# Mutating a minibinder against the molybdopterin synthase sulfur carrier subunit

The target is the bacterial molybdopterin synthase sulfur carrier subunit.

Target sequence: MITVHIKLFALGRELIGTGELDWNCPEGTTVETLLKQLKNEYPRFAELTSFLTAVNMEYVEPNTALKDGDEVAIIPPVSGG

Starting binder, 82 residues: SLERRRLLARERRLIKAIALIKDRKSYNQGMLRKQQRKMAAGPSEEPRAAMRQIRGPIRVFDEGLARTRRNLAETRRKLRAL

Predicted structure:
Amino acid sequence: MITVHIKLFALGRELIGTGELDWNCPEGTTVETLLKQLKNEYPRFAELTSFLTAVNMEYVEPNTALKDGDEVAIIPPVSGG
Amino acid sequence: SLERRRLLARERRLIKAIALIKDRKSYNQGMLRKQQRKMAAGPSEEPRAAMRQIRGPIRVFDEGLARTRRNLAETRRKLRAL
Repeated sequence: MITVHIKLFALGRELIGTGELDWNCPEGTTVETLLKQLKNEYPRFAELTSFLTAVNMEYVEPNTALKDGDEVAIIPPVSGG
Repeated sequence: SLERRRLLARERRLIKAIALIKDRKSYNQGMLRKQQRKMAAGPSEEPRAAMRQIRGPIRVFDEGLARTRRNLAETRRKLRAL
């Protein structure tokens, strides 16, 4: 098991109820799998239909593998006004 | 009045929206600074590509800030007119 530190912004923060969340997951968990796990625990998170994901301050692709202690930021774009 | 309450609620939402955009922009600026430090230590394609990926979102956040600030100013003008 690994622990990652999730940072949430804007609507993502509202839907989960916090701006920071520690998450335990199996070794080899990818960003994509992490996001599915979040949607399972927080069903309303599915309302966030668009966002970018950064790992340790770098934008990444969904198949990126996570390591223990990684910071995962979920960054919604600014939609129209 | 009902109109005044509606405009005050809109004002609060716009102020919050500005703060949330600034928060995301600030995080992206930190990401950009990290890549700029890598480039200064040794120019290469990896941090160069990362900077291209970060600058787009920063431009989008700047445009969102400008639009939201204009909307806030308009809301405040309407409040002053009541």

All structures and effects on binding described here are computed predictions, and none has been measured.

## Mutant 1: I54F

The binder bearing I54F is predicted to stick to the target far worse than the starting design, which remains our working design. Ile54, on the binder's second helix, rests against the target's Tyr59. With phenylalanine there, no reliable bound arrangement emerges. Both side chains are hydrophobic, so shape is the likely problem: a broad, rigid ring may not fit where isoleucine does.

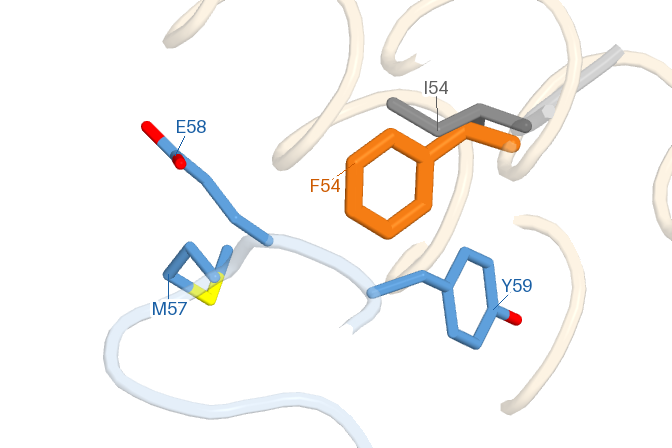
I54F laid onto the earlier design's pose near target Met57, Glu58 and Tyr59, with the old side chain gray, the new one orange and target residues blue. In every panel, a dashed line is a polar contact in that particular model; some don't hold up in repeat predictions, and the text doesn't count them.

## Mutant 2: K34D

The modelled interaction suffers badly with K34D, and the mutation is dropped. Lys34, on the binder's first helix, hydrogen-bonds to the backbone of target Asn56, whereas the mutant cannot be placed with confidence. Aspartate is short and cannot normally donate that bond. It also brings negative charge near target Glu58, which probably adds repulsion.

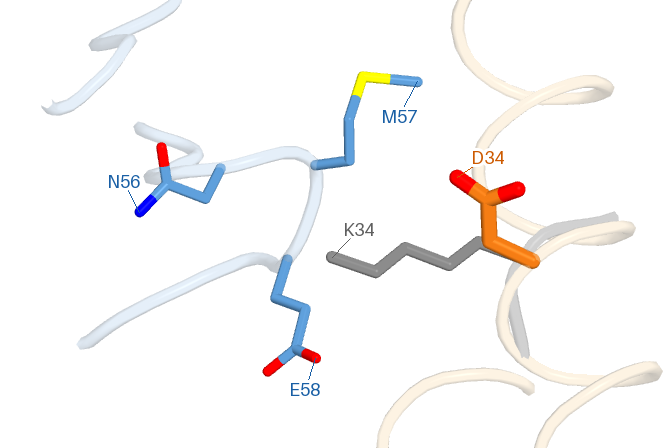
K34D laid onto the earlier design's pose, beside target Asn56, Met57 and Glu58.

## Mutant 3: V60T

Binding-wise, the V60T mutant is predicted to be greatly improved, and it becomes the working design. Position 60, on the binder's second helix, only grazes target Val78 before and after. Threonine keeps valine's branched shape but trades a methyl for a hydroxyl, which might suit a partly exposed site. The contacts themselves do not explain the gain.

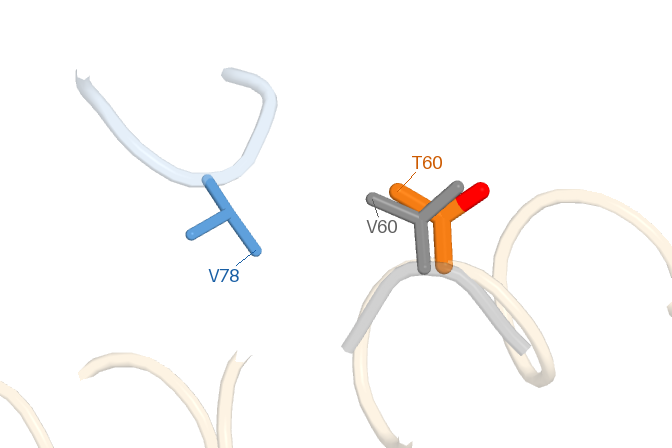
V60T beside target Val78.

## Mutant 4: I54M

The computed effect of I54M is unfavorable for binding, so isoleucine stays. Methionine still lies against target Tyr59, but it is longer and more flexible. Taken with the phenylalanine result, this suggests that the site prefers isoleucine's compact, branched shape, and that being hydrophobic is not enough.

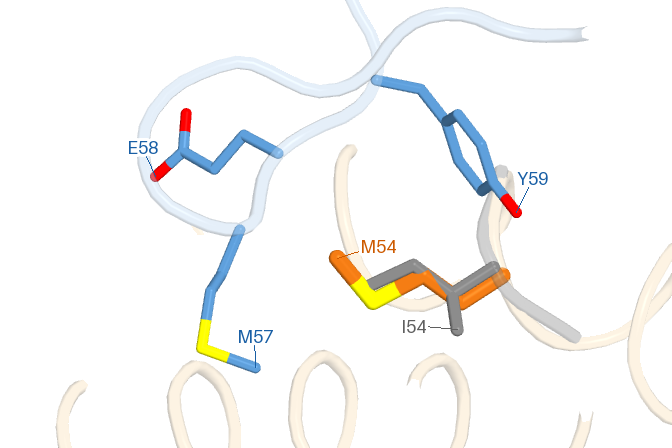
I54M with target Met57, Glu58 and Tyr59.

## Mutant 5: Q35N

Predicted binding after Q35N is weaker, and we keep glutamine. Gln35, on the binder's first helix, hydrogen-bonds to target Glu58. Asparagine offers the same amide on a chain one carbon shorter and scarcely reaches the glutamate. Binder Met31 also loses its contact with target Ala54, so the cost may extend beyond the mutated site.

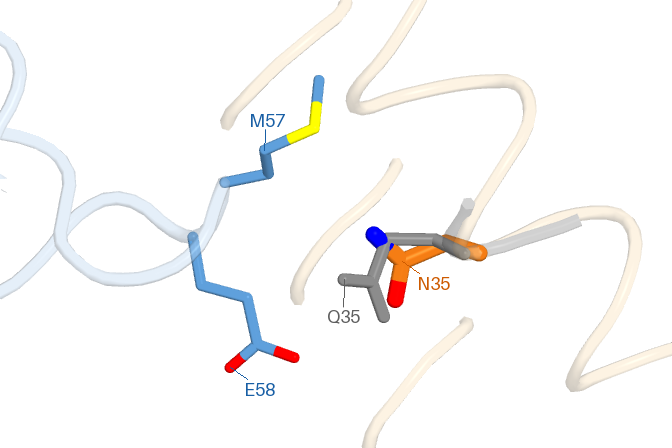
Q35N with target Met57 and Glu58.

## Mutant 6: R24K

The R24K mutant is expected to engage the target much less strongly than the working design, and it is set aside. Arg24, on the binder's first helix, lies against target Phe9, Ala10, Ile75 and Pro76 and hydrogen-bonds to the backbone of Pro76 and Pro77. Lysine keeps all these contacts as well as the charge, so they do not account for the drop. Perhaps arginine's flat guanidinium group fills the site and meets the backbone carbonyls with better geometry.

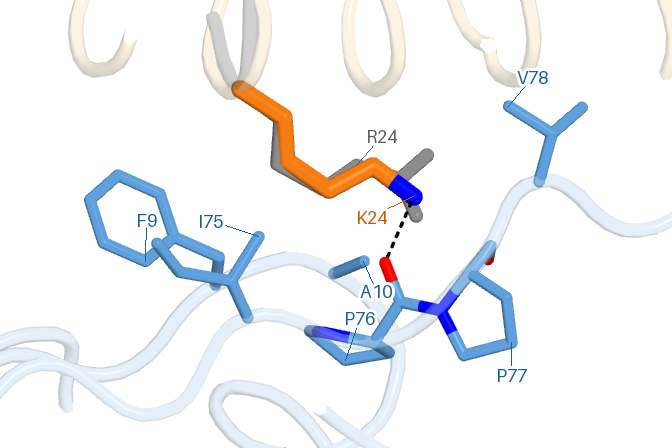
R24K among target Phe9, Ala10, Ile75, Pro76, Pro77 and Val78.

## Mutant 7: E46P

With E46P, the binder is predicted to stick far worse, so the working design stands. Glu46, on the binder's second helix, has no consistent contact with the target, while proline there meets target Tyr59.

The rest of the interface shifts too. Binder Met31, Lys34 and Pro57 gain packing against target Ile75, Glu58 and Val78, respectively, while binder Leu20, Ile21 and Asp23 lose theirs against target Ala10, Val78 and Phe9. Proline's constrained backbone may reposition the helices, trading valuable contacts for poorer ones.

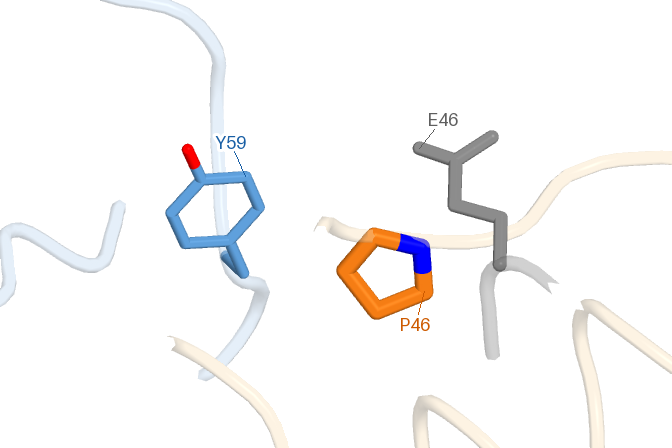
E46P near target Tyr59, with the old binder laid onto the new pose.

## Mutant 8: D23E

The predicted interaction benefits from D23E, which joins V60T in the working design. Asp23, on the binder's first helix, sits against target Phe9 and forms a salt bridge with target Arg13. Glutamate does both as well, so no new contact explains the gain. Its extra carbon may let the charges meet more comfortably, and glutamate generally suits a helix better than aspartate does.

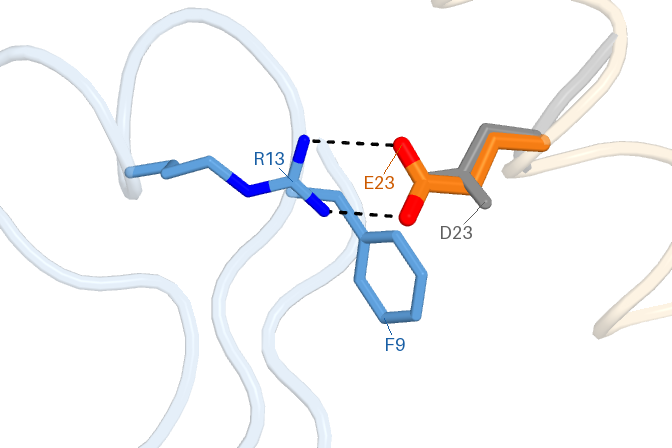
D23E with target Phe9 and Arg13.

## Mutant 9: E23M

In predicted binding, the E23M mutant is severely impaired, and glutamate stays. The mutant yields no trustworthy complex. Methionine could in principle cover target Phe9 as the binder's Glu23 does, but it cannot form the salt bridge with target Arg13. Since both acidic residues fare much better here, the negative charge appears to be what matters most.

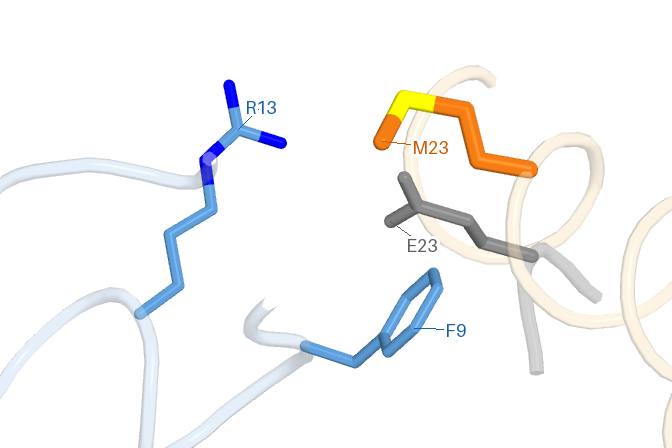
E23M beside target Phe9 and Arg13.

## Mutant 10: Q53F

Q53F comes out roughly neutral for computed binding and is not carried forward. Gln53, on the binder's second helix, only brushes target Tyr59, while phenylalanine packs against both Tyr59 and Leu52. However, binder Met31 loses target Ala54, binder Pro57 loses Tyr59, and binder Gln35 loses its hydrogen bond to target Glu58. The gains and losses plausibly cancel, which is why a new contact must be judged alongside what it displaces.

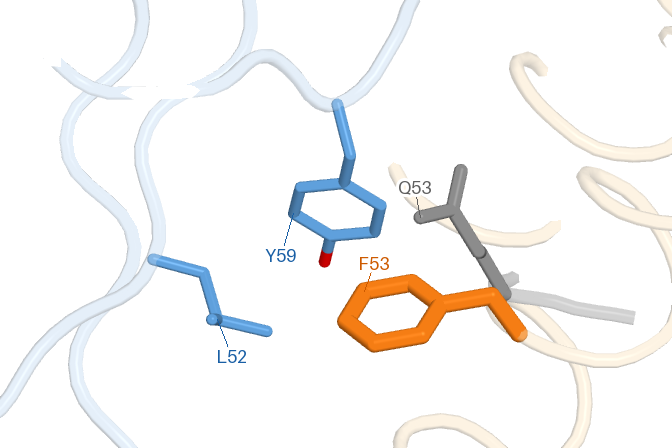
Q53F with target Leu52 and Tyr59.

## Mutant 11: R24G

Binding after R24G is predicted to be much weaker, so arginine is retained. Glycine has no side chain, and the binder's position 24 loses its packing around target Phe9 and Ile75 along with its hydrogen bonds to the Pro76 and Pro77 backbone. Glycine also tends to destabilize helices. A new contact between binder Pro57 and target Leu52 evidently does not compensate. With lysine also faring poorly, the site seems to call for arginine specifically.

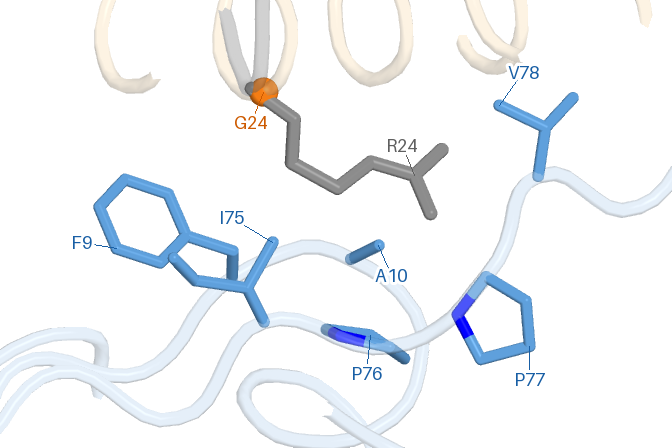
R24G among target Phe9, Ala10, Ile75, Pro76, Pro77 and Val78.

## Mutant 12: F61V

The F61V mutant engages the target far less strongly in the prediction, and it is discarded. Phe61, on the binder's second helix, packs against target Val78, and the smaller valine still touches it.

The changes show up elsewhere. Binder Arg24 leaves target Phe9 and Ala10 and picks up Val78, binder Leu20 loses Ala10, and binder Gln53 gains target Tyr59. The large ring may therefore act as a brace that keeps the first helix properly seated.

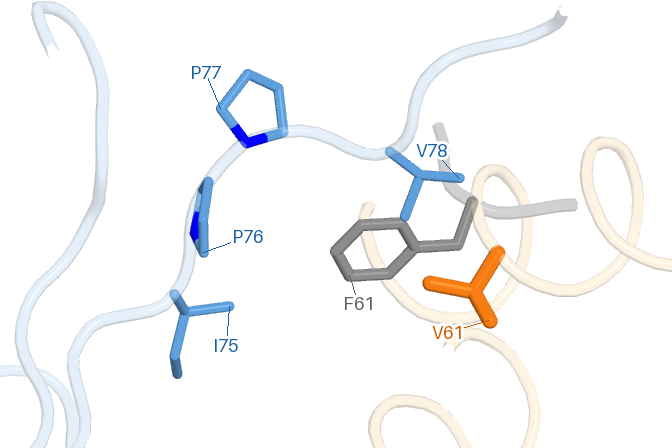
F61V near target Ile75, Pro76, Pro77 and Val78.

## Mutant 13: Y27M

The binder carrying Y27M is expected to hold the target far worse, so tyrosine stays. Tyr27, on the binder's first helix, covers a hydrophobic patch formed by target Phe9, Met57, Ala73 and Ile75, and it hydrogen-bonds to target Glu71. With methionine, the binder finds no dependable position on the target. The broad ring and the hydroxyl probably both contribute, but this mutation removes them together and cannot separate their roles.

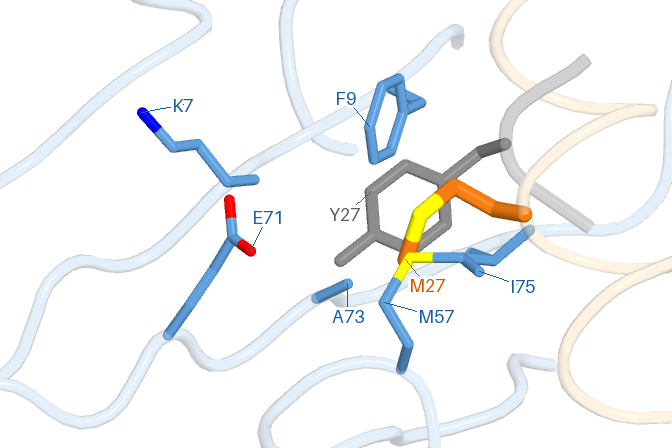
Y27M among target Lys7, Phe9, Met57, Glu71, Ala73 and Ile75.

## Mutant 14: Q35N

The modelled interaction again suffers with Q35N, now tried on a working design that includes D23E, and the mutation is left out. As before, the shorter side chain gives up the hydrogen bond to target Glu58. This time binder Lys34 also loses a salt bridge to Glu58, while binder Pro57 gains contact with target Leu52. The repeated result suggests that glutamine's extra reach is useful here.

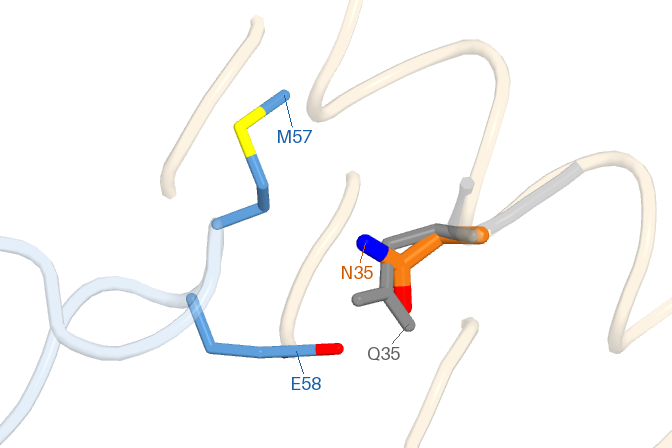
Q35N in the D23E background, with target Met57 and Glu58.

## Mutant 15: Q53E

Binding-wise, the Q53E mutant is computed to be heavily impaired, and we keep glutamine. Like glutamine, glutamate makes only glancing contact with target Tyr59, and elsewhere binder Leu20 loses target Ala10. These changes explain little of so large a drop. Since the bulky but uncharged phenylalanine is tolerated here, charge is a reasonable suspect, perhaps because the neighboring target surface already carries Glu58.

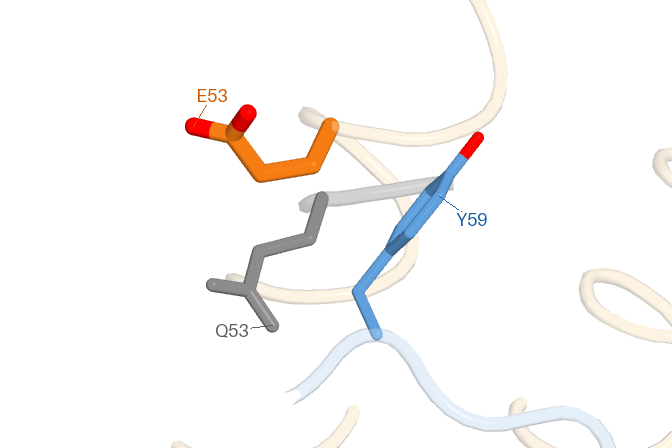
Q53E beside target Tyr59.

## Mutant 16: M31H

The predicted effect of M31H is strongly unfavorable for binding, so methionine remains. Met31, on the binder's first helix, nestles among target Ala54, Met57, Glu58 and Tyr59. The histidine mutant gives no convincing bound structure. A flexible, nonpolar chain can mold itself to such a site, whereas a rigid, polar ring probably fits poorly and is costly to bury.

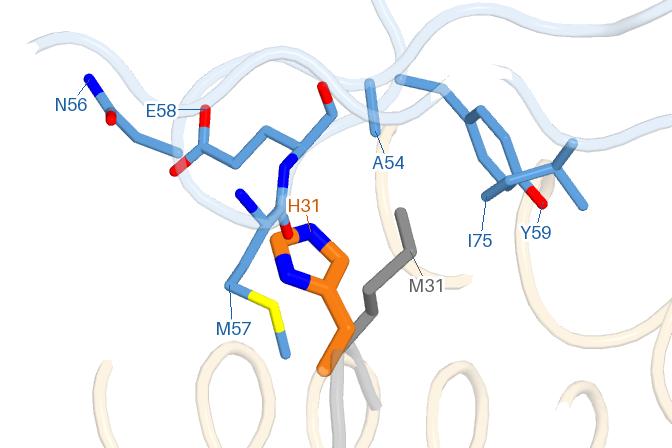
M31H laid onto the earlier design's pose, among target Ala54, Asn56, Met57, Glu58, Tyr59 and Ile75.

## Mutant 17: K38Q

Binding after K38Q is expected to be weaker, and the working design is unchanged. Lys38, on the binder's first helix, forms a salt bridge with target Glu58, but neutral glutamine makes no lasting contact. Binder Lys34 and Gln35 also lose their salt bridge and hydrogen bond to Glu58, although binder Phe61 gains target Ile75. Lys38 may help organize the whole polar cluster around that glutamate.

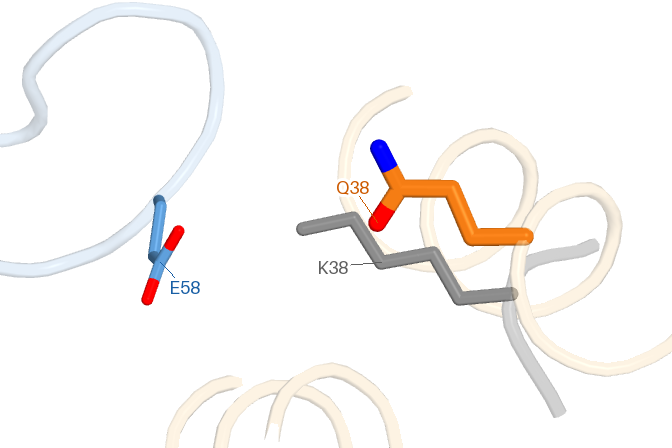
K38Q near target Glu58.

## Mutant 18: P57V

The P57V mutant is predicted to engage the target more strongly, and it becomes the working design. Proline and valine at this position on the binder's second helix both pack against target Tyr59. Binder Gln53 now settles against Tyr59 as well, while binder Gln35 gives up its hydrogen bond to target Glu58, so that bond is apparently dispensable here. Valine restores the backbone NH that proline lacks, which may regularize the helix and improve its fit around the tyrosine.

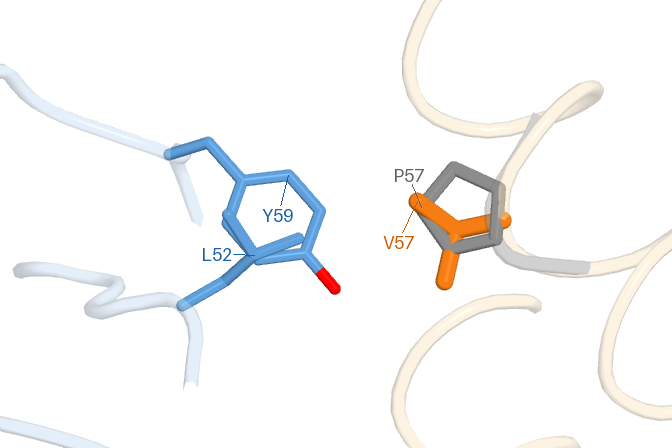
P57V with target Leu52 and Tyr59.

## The final design

The best design overall combines V60T, D23E and P57V. It is predicted to bind far better than the starting design, with a confidently modelled interface.

Final sequence: SLERRRLLARERRLIKAIALIKERKSYNQGMLRKQQRKMAAGPSEEPRAAMRQIRGVIRTFDEGLARTRRNLAETRRKLRAL

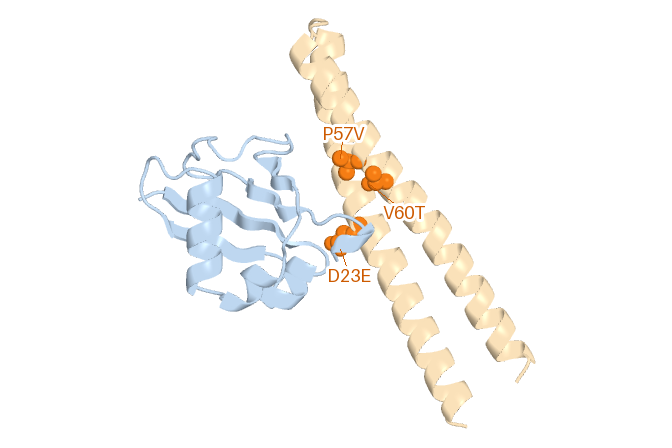
The whole final complex, with the target pale blue, the binder pale orange and the side chains that differ from the start shown as orange spheres.

## What this target wants from a binder

The predictions favor a first helix that supplies most of the interface. Binder position 24 needs arginine, to pack against target Phe9, Ala10 and Ile75 and bond to the backbone of Pro76 and Pro77. Position 27 favors tyrosine, covering the hydrophobic patch and reaching target Glu71, and position 31 favors flexible, nonpolar methionine.

Complementary charges flank this core. Binder position 23 favors an acid, preferably glutamate, opposite target Arg13. Lysines at binder positions 34 and 38 suit target Glu58, and glutamine fares better than asparagine at 35.

On the binder's second helix, the predictions favor compact, branched Ile54 and Val57 against target Tyr59, and bulky Phe61 against target Val78. Threonine is preferred to valine at 60, although the contacts do not show why.

The changes to avoid are acids at binder positions 34 and 53, loss of charge at 23 or 38, rings at 31 or 54, smaller side chains at 24, 27 or 61, and proline at 46. Even a conservative swap that keeps the same contacts, such as lysine for Arg24, can carry a large predicted cost.